# Tuning a minibinder against a halobacterial thioredoxin

The target is a thiol-disulfide isomerase, or thioredoxin, from Halobacteria.

Target sequence: MPSSYRRSFLGACSTALGVGLAGCAGRFTSSTRTDAASGAAASAGDQLALPSAVSRNDLPDGDVVLKPDGKVVLLNFFTTWCRPCQEEMPAFRRLRAEYDTETFHIVSITPEVDEKLIRKFWTEYEGTWPVVTDPSLVATDRWDANSYPTNLVFDADGTPASGDDPEVRARSFEEFKSVVDPLVAEA

Starting binder sequence: SEAAREQMRRRVRMLLRIILRKIKRMGGNTEVDVGEIDRIDANIEETDPDENFATLQAILAQLQREQ

Predicted starting complex, target first:
């Protein structure tokens, strides 16, 4: 009895961790690969939502949907120690101000778990858009976004901004605007 | 299932890269067990990916506390 409870953490972790992975909701949708068929896993997985790290009156509290239907989407994968990520923050603030929330959605995603550190970063670099945590790397894995920064842009239909690859290597506000403007105009 | 295990191995590899980049940024100045990180990397195909991921999450949390 006494020694077994410390090892139970390993057992419980390996057996009970049904983080959508064991649920396979995304799996059965992926098997068809047709545009319409993606909806089922997508009802949870296309509507993948992650917990907000910053609570403010003007920002969502709780889970934030990463790719809401009908909006041009920018997903920004970052870490607080990433110098180029820090340098991009003014460009994203300008993008948030440039476009209506009805037409343009931007969310920053980090694998970090220290919400206090993330809130400090958001204050220091003046983030005005949602930031979420991805500690289980669900979003990171979905888009293979494990180098920082990685910026992904999707049109209002959920299609990658450029061919089959959603990754955008823009760095300045003007460069991001040149990608986002035509997508918003077509929505 | 084998598909679920392979997916978790991909996440283990991603988390390894994230951790190693953070340690490099810190100049190697850390109290985390780098030997444990190396053992996970070297044995990724033969070991339990769920257990490996949990271990690496704890290591990343420790690195963040040292920042």
């Amino acid at each position: 009895m006494p020694s077994s409870y410390r090892r139970s953490f390993l057992g419980a972790c390996s057996t009970a961790l049904g983080v959508g992975l064991a649920g396979c909701a995304g799996r059965f949708t992926s098997s068809t690969r047709t545009d319409a068929a993606s909806g089922a896993a997508a009802s949870a997985g296309d509507q993948l939502a992650l917990p907000s790290a910053v609570s403010r009156n003007d920002l969502p509290d709780g889970d934030v949907v990463l790719k809401p239907d009908g909006k041009v989407v920018l997903l920004n994968f970052f870490t607080t120690w990433c110098r180029p990520c820090q340098e991009e923050m003014p460009a994203f603030r300008r993008l948030r101000a440039e476009y209506d929330t009805e037409t343009f959605h931007i969310v920053s995603i980090t694998p970090e778990v220290d919400e206090k550190l993330i809130r400090k970063f958001w204050t220091e670099y003046e983030g005005t858009w949602p930031v979420v945590t991805d500690p289980s790397l669900v979003a990171t894995d979905r888009w293979d976004a494990n180098s920082y920064p990685t910026n992904l842009v999707f049109d209002a239909d959920g299609t990658p901004a450029s061919g089959d690859d959603p990754e955008v290597r823009a760095r300045s506000f003007e460069e991001f605007k040149s990608v986002v403007d035509p997508l918003v105009a077509e929505a | 299932s084998e598909a679920a295990r392979e997916q978790m191995r991909r996440r283990v590899r991603m988390l390894l890269r994230i951790i190693l980049r953070k340690i490099k940024r810190m100049g190697g100045n850390t109290e985390v067990d780098v030997g444990e990180i190396d053992r996970i990397d070297a044995n990724i195909e033969e070991t339990d990916p769920d257990e490996n991921f949990a271990t690496l999450q704890a290591i990343l949390a420790q690195l963040q506390r040292e920042q």

Every structure and binding effect described here is computed rather than measured.

## Step 1: E51→K

Binder residue E51, in helix 3, has no lasting contact with the target, and E51→K reverses its charge. Predicted binding is essentially unchanged, so the starting design remains the running best. Lysine finds no steady partner either, which probably explains the indifference.

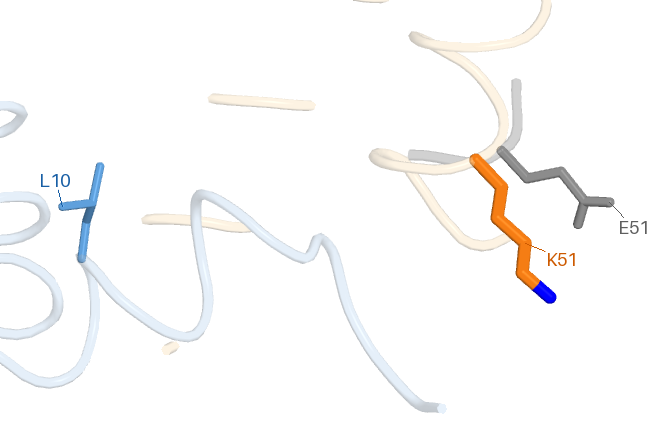
E51→K is shown with the old side chain in gray, the new one in orange and target L10 in blue. Throughout, dashed lines are the polar contacts of just the one model drawn; the text follows the consensus of the predictions, so the two can differ.

## Step 2: Q57→W

Also in helix 3, Q57 hydrogen-bonds to the backbone of target P135. Replacing it with tryptophan is expected to reduce affinity, and glutamine stays. The variant cannot be placed reliably on the target; a bulky, rigid ring may be unable to reproduce glutamine's bond.

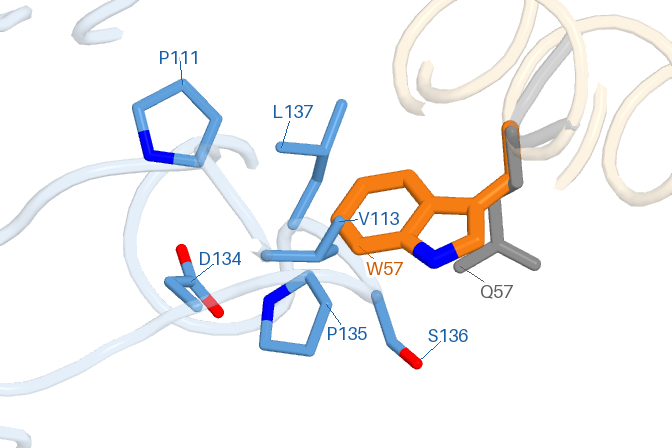
Q57→W is overlaid on the earlier pose, with target P135, S136 and L137.

## Step 3: R25→M, Q57→R and L60→G

In helix 1, R25 hydrogen-bonds to the backbone of target W81 and lies near target R83. In helix 3, Q57 bonds to target P135, while L60 rests against W81. Predicted binding is much weaker with these substitutions, and all are dropped. No dependable pose emerges. Glycine could cost both packing and helix stability, but its share of the loss cannot be separated.

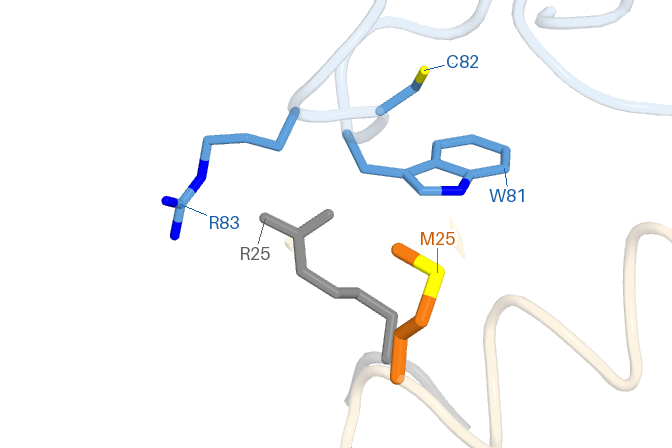
R25→M is overlaid on the earlier pose, with target W81, C82 and R83.

## Step 4: Q67→R

The binder's C-terminal residue, Q67, only grazes target T80, W81 and L117. The predicted effect of arginine here is negative, leaving the running best as it was. The variant's placement is uncertain, and such faint original contacts do not explain the loss.

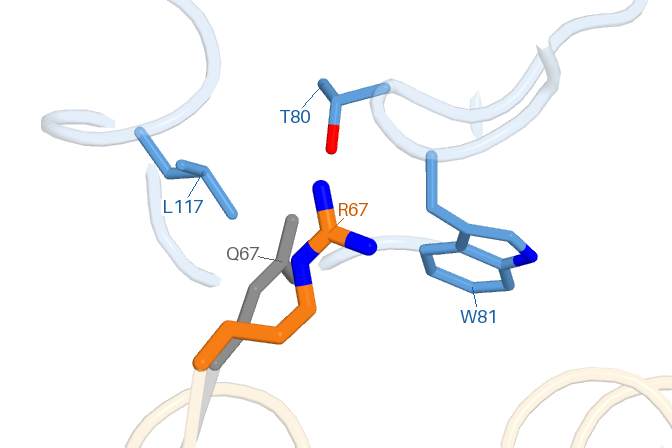
Q67→R is overlaid on the earlier pose, with target T80, W81 and L117.

## Step 5: R25→S, D50→L and Q67→S

Serine replaces both R25, which bonds to the backbone of target W81, and the lightly engaged Q67. Leucine replaces D50, a helix 3 residue without a steady target partner. Together they are expected to enhance affinity, and this variant becomes the running best.

The binder shifts, with S25 just brushing W81 and neither L50 nor S67 holding a contact. Removing R25's positive charge from beside target R83 may relieve repulsion, although no substitution can be credited alone.

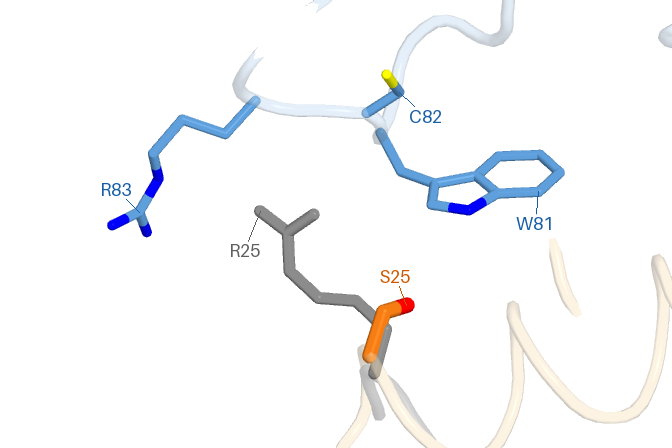
R25→S is shown with target W81, C82 and R83.

## Step 6: F53→D

The ring of F53, in helix 3, lies against target S136 and L137. With aspartate in its place, predicted binding is far weaker, so phenylalanine is retained. There is no trustworthy pose to inspect, but a short, charged side chain is probably a poor cover for the nonpolar L137.

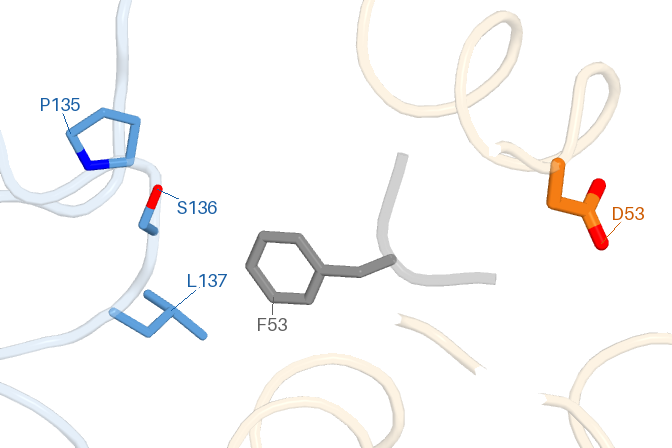
F53→D is overlaid on the earlier pose, with target P135, S136 and L137.

## Step 7: R17→K

R17, in helix 1, makes glancing contact with target N146. Lysine keeps the charge on a smaller end group. The predicted effect is positive, and K17 joins the running best. In an adjusted pose, it hydrogen-bonds to target S147. The gain could come from that bond or from shedding arginine's bulk beside this loop.

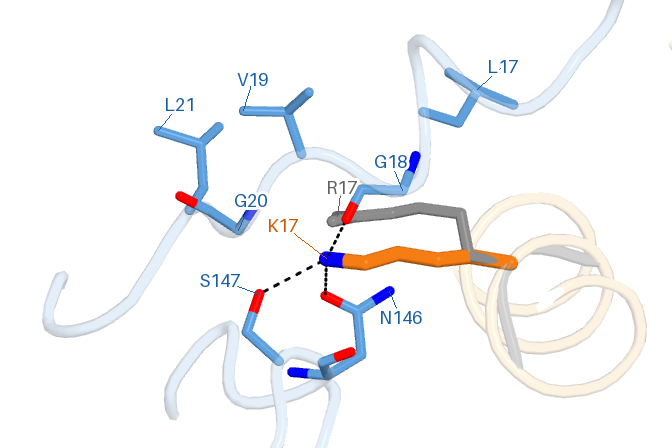
R17→K is shown with target N146 and S147, the old binder overlaid on the new pose.

## Step 8: K22→E

K22, in helix 1, leans on target W81. Reversing its charge with glutamate is expected to reduce affinity sharply, and the substitution is discarded.

The new contacts do not account for this: in a shifted pose, E22 both touches and hydrogen-bonds to W81, and binder L60 gains contact with target P111. One possibility is that extra negative charge is unwelcome on a target surface already carrying acidic residues such as E112 and D114.

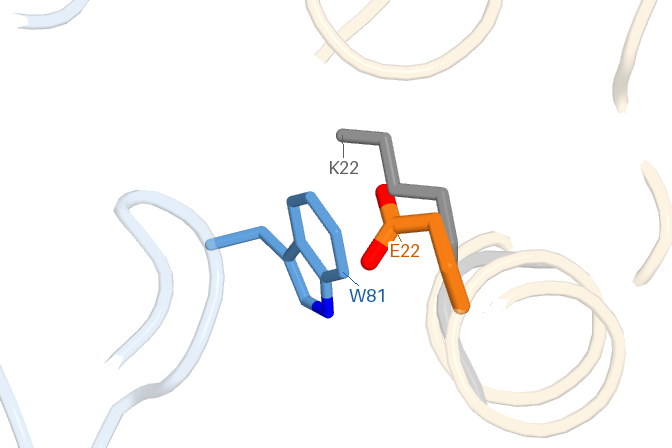
K22→E is shown with target W81.

## Step 9: M14→R

M14, in helix 1, nestles among target T140, D141, D144 and N146. Arginine brings a positive charge to this acidic patch. The predicted effect is strongly negative, so methionine stays.

As the binder moves, R14 forms salt bridges with D141 and D144 and a hydrogen bond to N146, but keeps close packing only with D141. The new pairs probably fail to repay the lost fit and the cost of stripping water from charged groups.

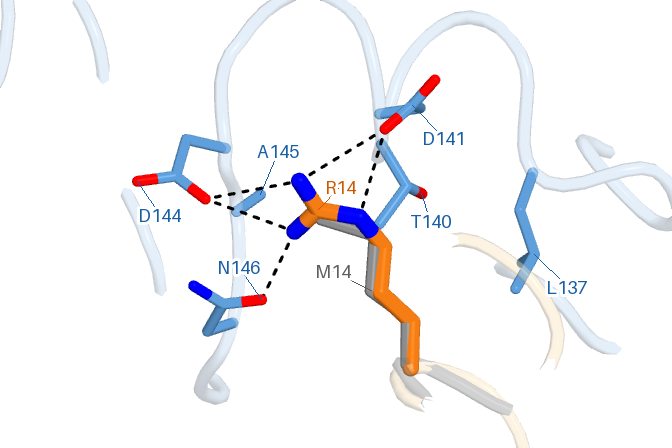
M14→R is shown with target T140, D141, D144 and N146.

## Step 10: K17→Y and Q57→F

Aromatic rings replace K17, which hydrogen-bonds to target S147, and Q57, which bonds to the backbone of target P135. Predicted binding becomes much weaker, and neither is kept. The binding mode is unresolved. The result echoes Q57→W, suggesting that rings suit position 57 poorly, though Y17 may also contribute.

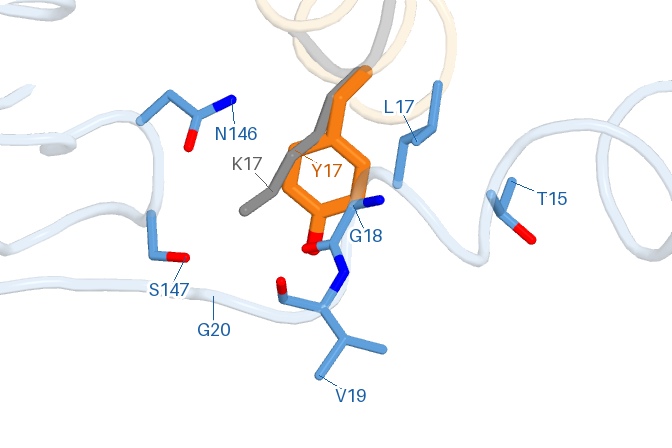
K17→Y is overlaid on the earlier pose, with target N146 and S147.

## Step 11: K22→Y, G27→E and T30→W

K22 contacts target W81, whereas the binder's loop residues G27 and T30 have no consistent target partners. This combination leaves expected affinity about the same, and the running best stands.

Y22 still lies against W81, E27 remains unengaged, and W30 skims target R7. With the pose altered, binder I59 meets target F9, while binder Q64 loses its packing against target E112. Gains and losses may cancel, and tyrosine seems an adequate partner for W81 in this setting.

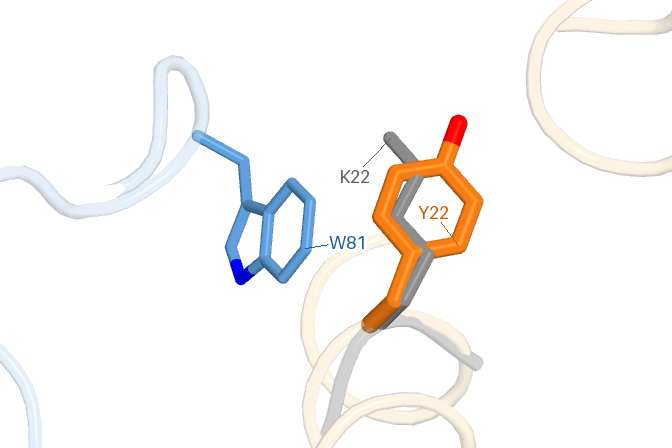
K22→Y is shown with target W81, the old binder overlaid on the new pose.

## Step 12: K17→G and L60→F

In the running best, K17 bonds to target S147, and L60 only brushes target W81 and P111. Predicted binding is stronger with glycine and phenylalanine in their places, and both are carried forward.

G17 has no steady contact, but F60 settles against target W81, P111 and E112. The binder repositions, and its Q64 trades a hydrogen bond to E112 for bonds to the backbones of target V113 and D114, also packing against D114. The larger ring plausibly fills space that leucine left open, though neither substitution is tested alone.

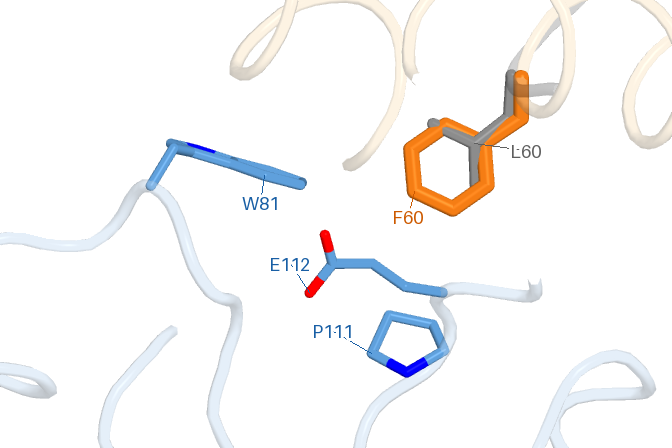
L60→F is shown with target W81, P111 and E112.

## Step 13: R11→H

From helix 1, R11 forms a salt bridge with target D141, bonds to the backbone of target S136, and lies along target L137, V138 and D141. Histidine is expected to reduce affinity greatly and is not adopted.

In the resulting pose, H11 touches and hydrogen-bonds to D141 alone, and binder M14 loses its packing with target D144. Shorter and mostly uncharged, histidine probably cannot match arginine's reach or ion pairing.

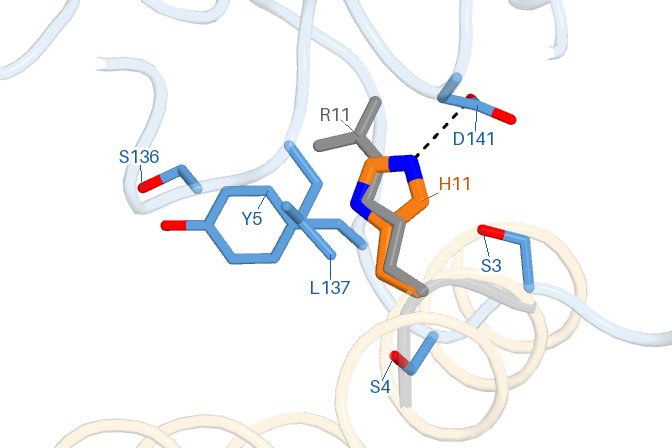
R11→H is shown with target S136, L137 and D141, the old binder overlaid on the new pose.

## Step 14: K22→I and F53→I

Isoleucine replaces both K22, beside target W81, and F53, beside target S136 and L137. The predicted effect is large and negative, so the running best is unchanged. No reliable pose is found. Although hydrophobic, isoleucine branches close to the backbone and may lack the reach needed at either site.

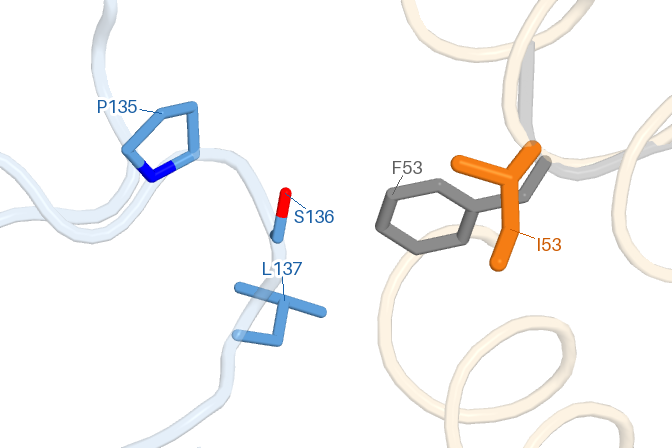
F53→I is overlaid on the earlier pose, with target P135, S136 and L137.

## Step 15: I18→Y, K22→S and F53→S

I18, in helix 1, sits among target W81, P111, L137 and Y148. It grows to tyrosine, while serines replace K22, against W81, and F53, against target S136 and L137. Predicted binding is far weaker, and the variant is set aside. Its placement is unclear, so crowding at position 18 and lost packing at the other sites both remain possible causes.

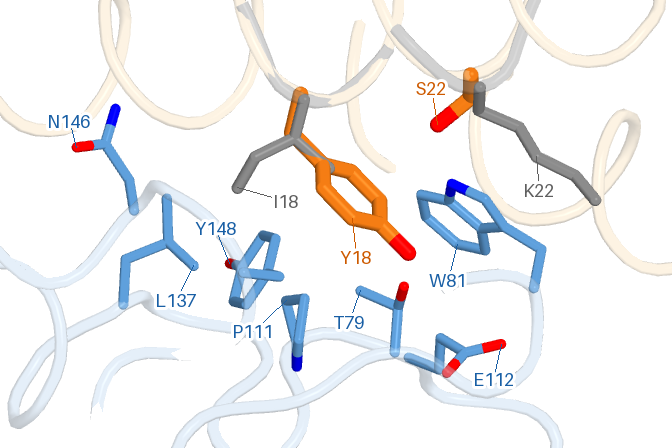
I18→Y and K22→S are overlaid on the earlier pose, with target W81, P111, L137 and Y148.

## The overall best design

The best design comes from step 12 and differs from the start by R17→G, R25→S, D50→L, L60→F and Q67→S. Its predicted binding is much stronger than the starting design's, and its interface is modelled with confidence.

Final binder sequence: SEAAREQMRRRVRMLLGIILRKIKSMGGNTEVDVGEIDRIDANIEETDPLENFATLQAIFAQLQRES

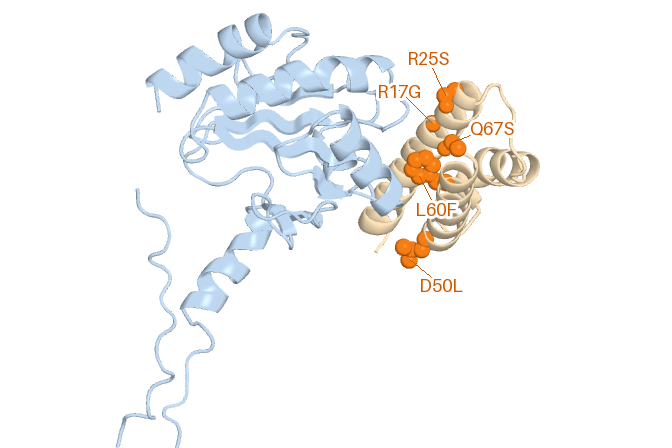
The whole final complex is shown with the target in pale blue, the binder in pale orange and side chains that differ from the start as orange spheres.

## What this target wants from a binder

The predictions favor well-fitted nonpolar packing around target W81, P111 and L137. The binder supplies it through an aliphatic I18 and aromatic rings at F53 and F60, with the clearest single-substitution evidence at position 53. Binder K22 and a small S25 also rest against W81.

At the target's acidic patch around D141, they favor a long, positive R11 and a flexible, uncharged M14, with binder R10 adding a salt bridge. Glutamines at binder positions 57 and 64 provide hydrogen bonds to the target's loop backbones. Position 17 can do without a side chain, at least alongside F60, and position 51 accepts either charge.

The predictions argue against acidic residues at binder positions 22 and 53, arginine at 14 or 67, histidine at 11 and bulky rings at 57. They also caution against judging a substitution by its new polar bonds, since both E22 and R14 gain them while predicted binding falls steeply.